# Side-chain swaps in a minibinder for ribosomal protein L22

The starting design was a 74-residue minibinder modelled against 50S ribosomal protein L22 from Devosia, or possibly one domain of it. All structures and binding effects described here were computed, and none should be taken as an experimental result.

Target sequence: MTQYQPSKRVVRKRKDADRQQVRRNGMKASGTPTTHVLNRAIVEGLMYQIDLQRARGVAVKDMQIPAQRILAYATSILTAQTNGGDRYAVESVVGTIRDRIGQPDARKYHLTFLRKEQRRGKELMALRYAEEVEE

Starting binder: MDDDDLDEFFLGKDTFMAFADALIELFPDDEEIKGIEIKIVKNSNDPDDFDIFSDDLTLTFKFLDENGNEIDDD

A model of the two together, with the target as the first chain:
Amino acid sequence: MTQYQPSKRVVRKRKDADRQQVRRNGMKASGTPTTHVLNRAIVEGLMYQIDLQRARGVAVKDMQIPAQRILAYATSILTAQTNGGDRYAVESVVGTIRDRIGQPDARKYHLTFLRKEQRRGKELMALRYAEEVEE
Amino acid sequence: MDDDDLDEFFLGKDTFMAFADALIELFPDDEEIKGIEIKIVKNSNDPDDFDIFSDDLTLTFKFLDENGNEIDDD
């Protein structure tokens, strides 16, 4: 008996509806970006800064990336990327970032990610707080 | 493993995971690299005066082996 898979058309319609709902919810929340929208913008900012450092020949272990450049990039693409106007207000984006991030403490400064060698997806995303600051 | 700790991280869980994956995939031929540690260095001496849109925070990175130990190789 052949297993039936949903068509690409059905899957595409679900994704389109989900994206529209997220956009509407963000506008209803007074122009506040959703978590998903904000995270994608921040990742774009991170990758942009990494690409700049790689173009200069900096090894990843030697990179020093100011957080403000990442967050400014994310804010820029969320507030003024289109010529048609802002999708979100600058104050709403900045406020959402501050609410999400809060006041950093020592436990938030060191995060560790471990990937299994077999690459069966992200089986182990180990977070370890640095109990000691780098000596 | 600890979702609460991930949610408290500067960038959030999903952002951190996407970034860590991207960094490790930049070196697919280096079989020793199994993880990455992201450190945020705070340059301000005032722990209560935080501005995430200033030069006070800097991200640095270390490659890790499968045991979570730093790899000192180039």

The binder's first strand formed backbone hydrogen bonds along target residues 109 to 115, and its second strand paired with target Ile65 and Ala67. Its second helix lay against target Val43, Leu46, Met47, Ile50 and Phe113, while a loop reached target Leu71, Val94 and Ile97. Each step altered the current lead, meaning the best design up to that point, and was compared with it.

## Step 1. Binder Glu37 and Ile38

The first strand received proline in place of Glu37 and valine in place of Ile38. Glu37 had grazed target residues 110 to 112, and Ile38 had paired its backbone with target Leu111. Predicted binding was greatly reduced, and no reliable pose emerged. Proline lacks an amide hydrogen and may have distorted the strand, although the swaps were not separated.

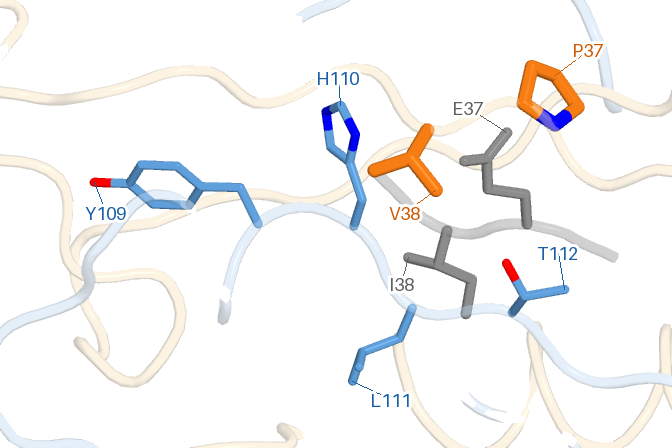
Pro37 and Val38, overlaid on the earlier pose near target His110, Leu111 and Thr112, with old side chains gray, new ones orange and target residues blue. Here and below, any dashes link polar atoms that lie close in one sampled model; the discussion ignores those that don't recur across predictions.

## Step 2. Binder Leu59

The second strand took tyrosine in place of Leu59, which had hydrogen-bonded to the backbone of target Ile65 and rested against target Ala67 and Ile70. The calculation disfavored this swap and could not place the binder with confidence. A bulky ring with a polar tip probably fitted this nonpolar site less well than leucine.

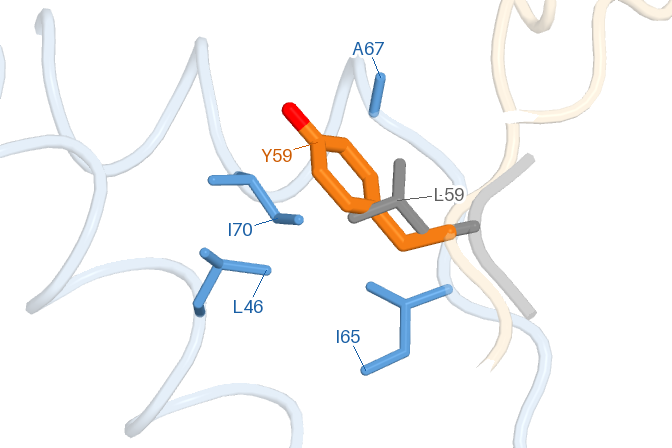
Tyrosine at position 59, beside target Ile65, Ala67 and Ile70.

## Step 3. Binder Leu59 and Phe61

Alanine in place of Leu59 was combined with tyrosine in place of Phe61. Leu59 had touched target Ala67 and Ile70, and Phe61 target Val60, Met63 and Ile65. The variant came out far behind in the prediction, with no trustworthy pose. Alanine may have left a cavity, or the added hydroxyl may have been hard to bury.

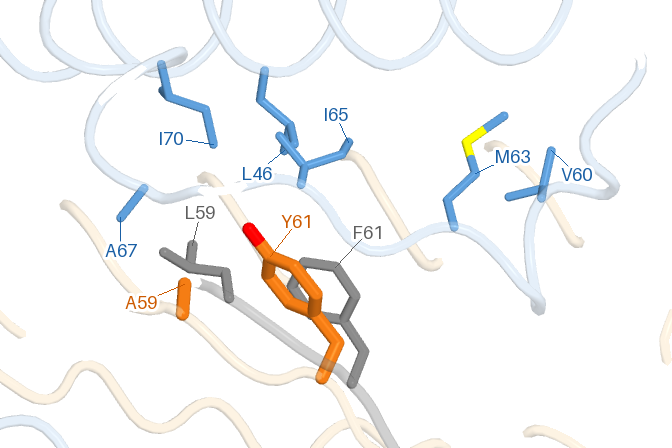
Ala59 and Tyr61 among target Val60, Met63, Ile65 and Ile70.

## Step 4. Binder Glu8, Phe9 and Lys34

This step put histidine in place of Glu8, lysine in place of Phe9 and arginine in place of Lys34. Glu8 had skimmed target Ile101 and Lys108, Phe9 had contacted target Leu111, and Lys34 had paired its backbone with target Arg115. The variant was inferior by the score, and its placement was uncertain. Exchanging a nonpolar ring for a charge was one plausible cause.

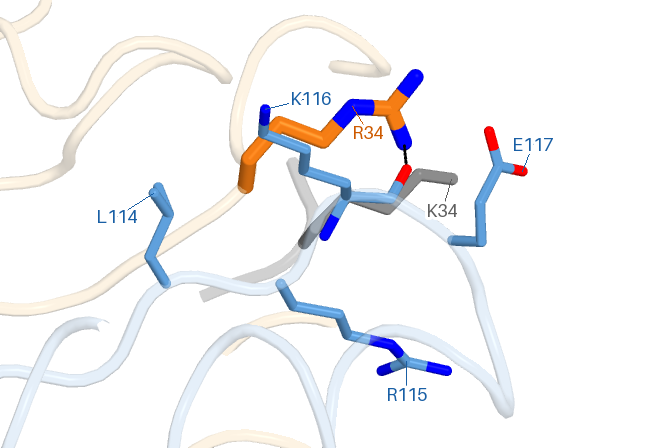
Arginine at position 34, near target Leu114, Arg115 and Glu117.

## Step 5. Binder Ala18 and Glu25

The second helix received glutamine in place of Ala18, which had touched target Val43, and proline in place of Glu25, which had formed a salt bridge with target Arg115. Predicted binding was essentially unchanged, so the current lead stayed. Gln18 only brushed the target and Pro25 made no lasting contact, while binder Thr15 gained a hydrogen bond to target Arg100. The salt bridge seemed dispensable, unless that gain offset its loss.

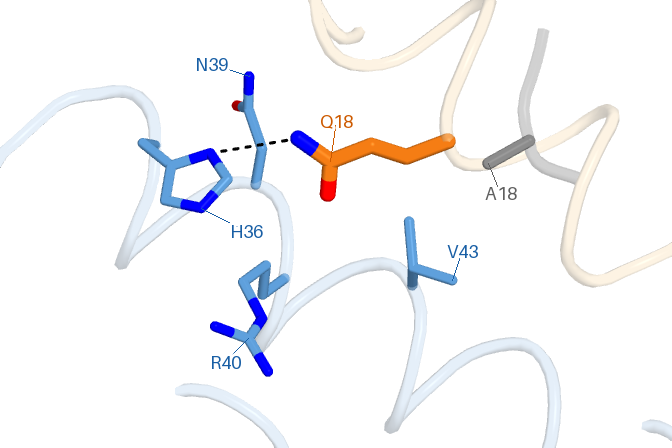
Glutamine at position 18, near target Asn39, Arg40 and Val43.

## Step 6. Binder Phe50

A loop took tyrosine in place of Phe50, whose ring had rested on target Pro104. The two designs came out about level in the prediction, and the swap was not kept. Tyr50 made the same contact, suggesting that its hydroxyl added little.

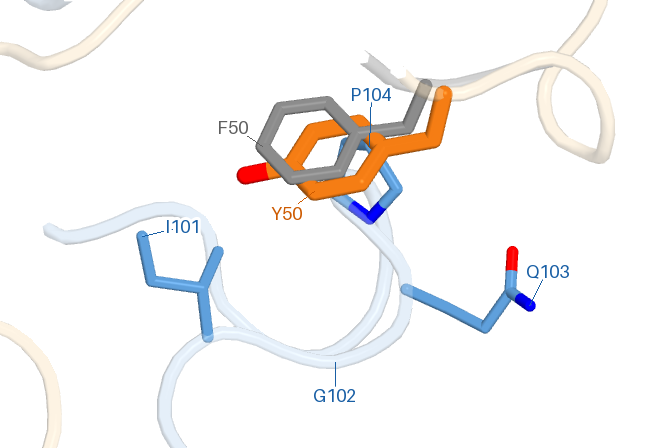
Tyrosine at position 50, beside target Gly102 and Pro104.

## Step 7. Binder Glu8 and Ser54

Valine in place of Glu8 accompanied glycine in place of Ser54. Glu8 had lain at the edge of target Ile101 and Lys108, and Ser54 at the edge of target Gln68. The calculation showed no real preference, leaving the current lead in place. Both new residues remained peripheral, which probably explained their small effect.

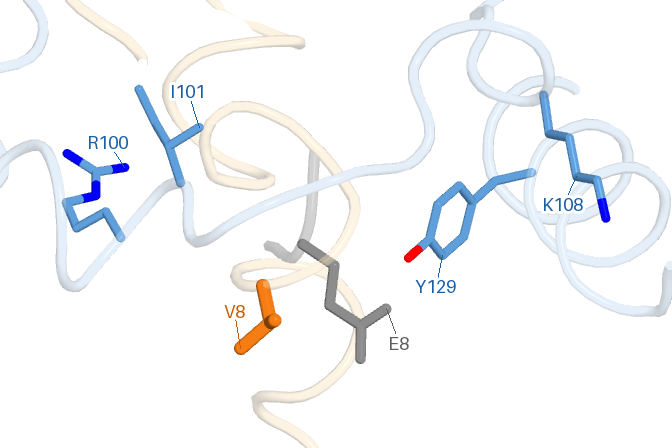
Valine at position 8, near target Ile101 and Lys108.

## Step 8. Binder Phe53

The single swap was glutamate in place of Phe53, a loop residue nestled against target Leu71, Val94 and Ile97. It was strongly disfavored by the calculation, which found no dependable pose. A carboxylate gives up favorable interactions with water when buried, and these three hydrocarbon side chains probably offered nothing in return.

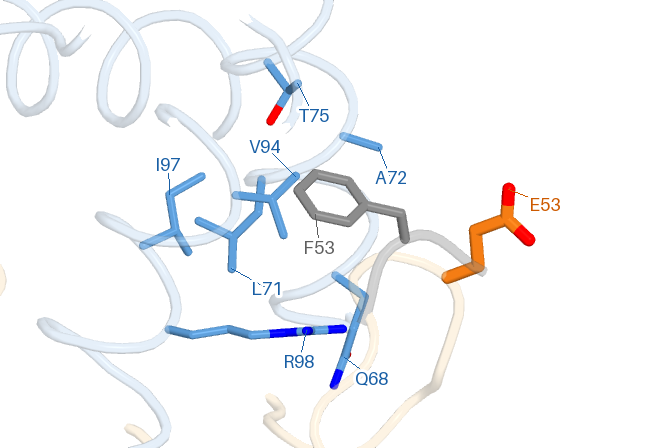
Glutamate at position 53, with target Leu71, Val94 and Ile97.

## Step 9. Binder Ile24, Leu57 and Leu59

This variant carried arginine in place of Ile24, serine in place of Leu57 and glutamate in place of Leu59. Ile24 had touched target Phe113 and Arg115, Leu57 had paired its backbone with target Ala67, and Leu59 had contacted target Ala67 and Ile70. It was far inferior by the score and had no credible pose. Blame could not be divided, but larger, smaller and charged replacements had now all accompanied losses at position 59, suggesting a need for a medium-sized nonpolar residue.

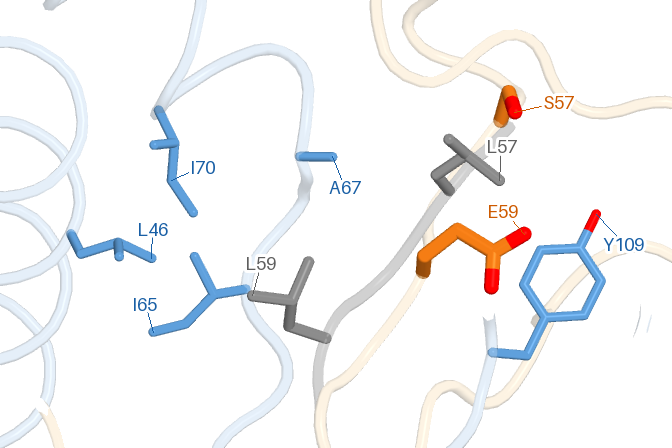
Ser57 and Glu59, overlaid on the earlier pose near target Ile65, Ala67 and Ile70.

## Step 10. Binder Phe19

The second helix took leucine in place of Phe19, which had leaned on target Leu46 and Ile50. Predicted binding was improved, and this variant became the current lead. The binder shifted, with Leu19 meeting target Ile42, Val43 and Leu46, and binder Leu23 and Phe61 also reaching target Leu46. Although some contacts elsewhere disappeared, the smaller side chain apparently let the two helices fit together better.

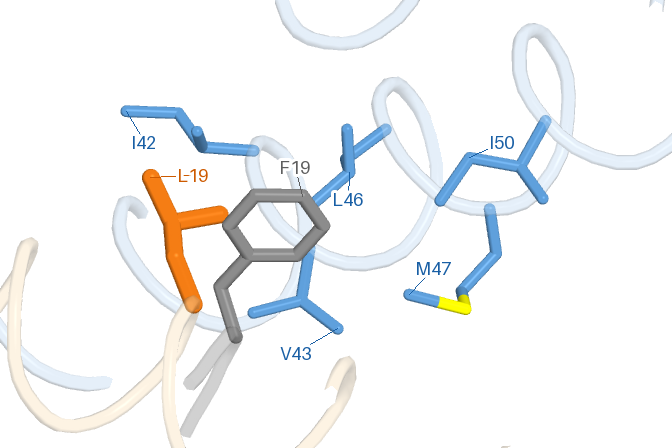
Leucine at position 19, against target Ile42, Val43 and Leu46.

## Step 11. Binder Phe16, Ile24 and Asn69

The swaps were leucine in place of Phe16, alanine in place of Ile24 and tryptophan in place of Asn69. Phe16 had covered target Leu111, Thr112 and Phe113, Ile24 had touched target Arg115, and Asn69 had made no steady contact. The variant came out behind in the prediction. In a shifted pose, Leu16 retained only target Leu111, and neither Ala24 nor Trp69 engaged the target. Poorer coverage of the target strand was a likely cost.

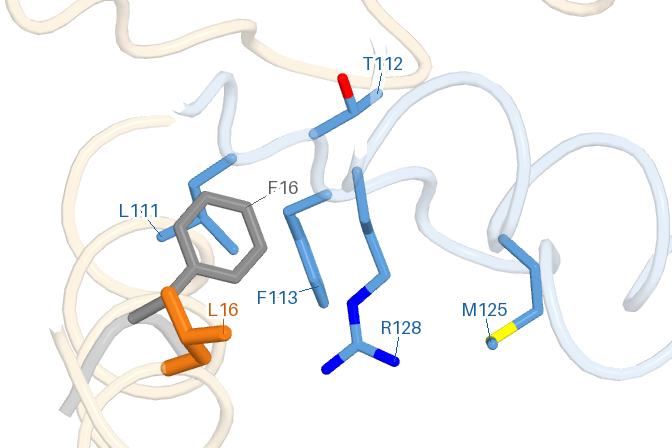
Leucine at position 16, near target Leu111, Thr112 and Phe113.

## Step 12. Binder Leu26 and Asp74

Lysine in place of Leu26 came with glutamine in place of Asp74. Leu26 had contacted target Met47 and Ile50, whereas Asp74 had no stable partner in the current lead. The calculation favored the pair, and both were carried forward. The pose moved, and Lys26 kept both nonpolar contacts while adding a salt bridge to target Asp51, despite the like charge of target Arg54 nearby. Gln74 stayed free, so lysine's hydrocarbon stem and charged tip offered the likelier, though unproven, explanation.

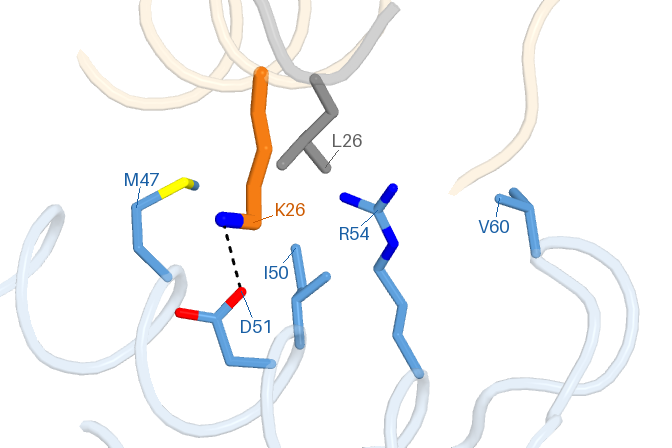
Lysine at position 26, among target Met47, Ile50, Asp51 and Arg54.

## Step 13. Binder Gly12, Ile52 and Phe61

This step introduced proline in place of Gly12, proline in place of Ile52 and methionine in place of Phe61. Gly12 had lacked a steady contact, Ile52 had touched target Leu71, and Phe61 target Ile50, Val60 and Met63. The variant was superior by the score and became the current lead.

Pro12 met target Arg100, Ile101 and Ala106, Pro52 met target Ile97, Arg98 and Ile101, and Met61 added target Leu46 to the old ring's partners. Binder Asp14 also gained a hydrogen bond to target Asn39 and a salt bridge to target Arg100. Stiffer loops and a flexible methionine may each have helped, but none of the swaps was tested alone.

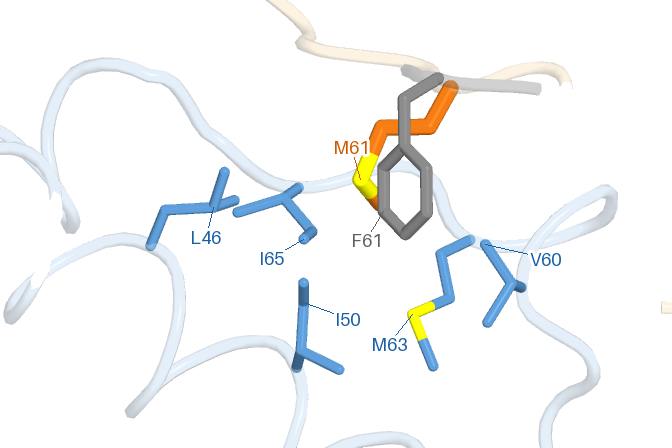
Methionine at position 61, among target Leu46, Ile50, Val60 and Met63.

## Step 14. Binder Asp14 and Ile33

The variant had phenylalanine in place of both Asp14, the partner of target Asn39 and Arg100, and Ile33, which had grazed target Leu114. Predicted binding was reduced. The binder moved, leaving Phe14 against target Thr35 and Phe33 in slight contact with target Arg115. The ring at position 14 could reproduce neither of aspartate's polar bonds, which probably contributed.

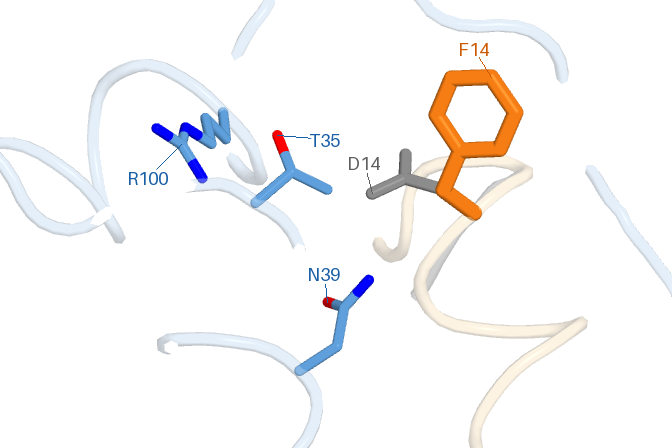
Phenylalanine at position 14, near target Thr35, Asn39 and Arg100.

## Step 15. Binder Asp7, Phe27 and Phe50

The binder received glutamate in place of Asp7, tyrosine in place of Phe27 and isoleucine in place of Phe50. Asp7 had no regular partner, Phe27 had touched target Arg54 and Val60, and Phe50 target Gly102. Predicted binding was about the same, and the swaps were dropped. Glu7 remained free, Tyr27 preserved both contacts, and Ile50 only skimmed target Gly102. As in step 6, binder position 50 appeared tolerant.

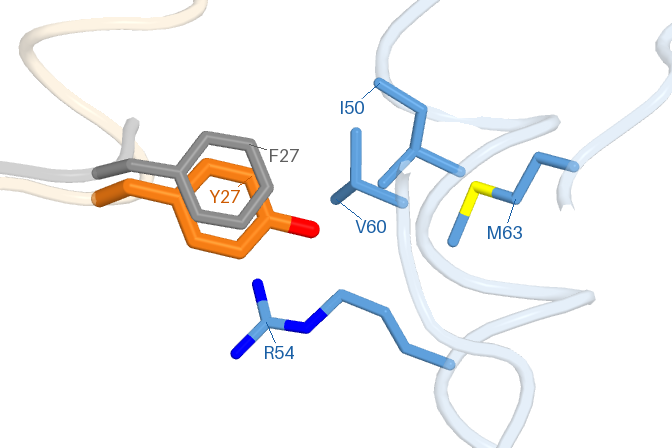
Tyrosine at position 27, beside target Arg54 and Val60.

## Step 16. Binder Asp5 and Lys26

Tryptophan in place of Asp5 was paired with glycine in place of Lys26. Asp5 had brushed target Arg107, and Lys26 had engaged target Met47, Ile50 and Asp51. The variant came out far behind in the prediction. In the altered pose Trp5 lay against target Arg107, but Gly26 merely grazed target Arg54. Glycine removed both packing and salt bridge and tends to destabilize helices, making it the stronger suspect.

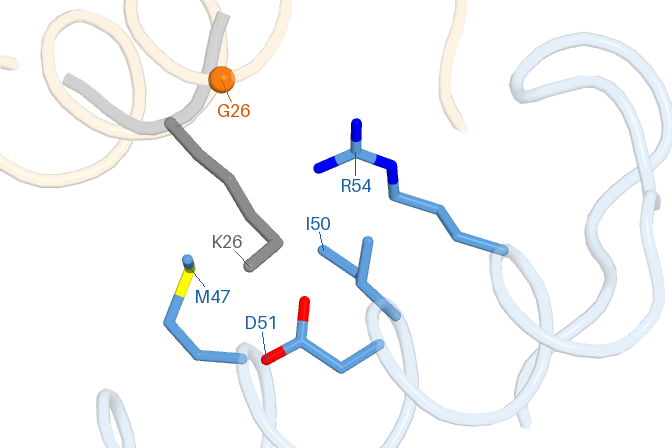
Glycine at position 26, near target Met47, Ile50 and Asp51.

## Step 17. Binder Ile40, Thr58 and Thr60

The strands took methionine in place of Ile40, phenylalanine in place of Thr58 and valine in place of Thr60. Ile40 had skimmed target Ala67, Thr58 had rested on target Gln64, and Thr60 had grazed target Met63 and Gln64. The variant was comparable by the score, so the current lead stood. Met40 reached target Ile101, Phe58 spread over target Gln64, Ile65 and Pro66, and Val60 met target Gln64. Contacts lost by binder Phe10, Thr15 and Met17 may have cancelled these gains.

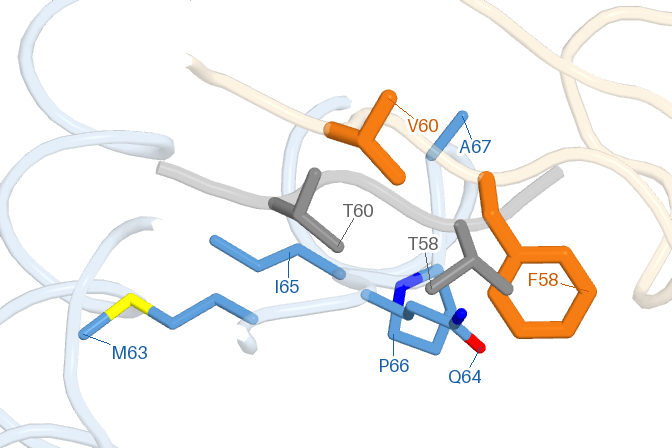
Phe58 and Val60 alongside target Gln64, Ile65 and Pro66.

## The resulting design

The best design came from step 13 and differed from the start by Pro12, Leu19, Lys26, Pro52, Met61 and Gln74. It came out far ahead of the starting design in the prediction, with a confidently modelled interface. Its first strand had slipped by one residue, so that binder Lys34, Ile36 and Ile38 paired with target Leu114, Thr112 and His110.

Final binder: MDDDDLDEFFLPKDTFMALADALIEKFPDDEEIKGIEIKIVKNSNDPDDFDPFSDDLTLTMKFLDENGNEIDDQ

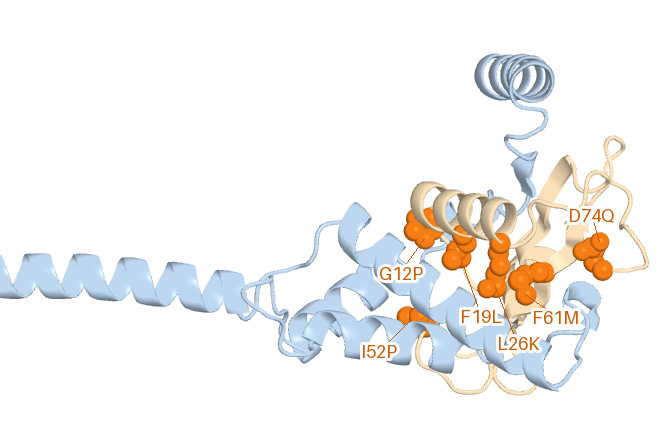
The whole final complex, with the target pale blue, the binder pale orange and side chains that differ from the start shown as orange spheres.

## What the predictions favored for this target

The predictions favored backbone pairing at two sites, target residues 110 to 114 and target Ile65 and Ala67, supported by well-fitted nonpolar side chains. The clearest preferences, each resting on a single swap, were for binder Leu19 against target Ile42, Val43 and Leu46, Leu59 against target Ile70, and Phe53 against target Leu71, Val94 and Ile97.

Combined swaps gave more tentative support to an aromatic ring at binder position 16 over the target strand, methionine at 61 beside target Leu46 and Val60, and loop prolines at 12 and 52 around target Ile101. They also pointed to binder Lys26 reaching target Asp51, and binder Asp14 meeting target Asn39 and Arg100.

The calculations argued against burying charge in the nonpolar patches, altering the size of binder Leu59, placing proline within a pairing strand, or stripping the side chain from binder position 26. Extra contact along the rim brought no predicted gain by itself.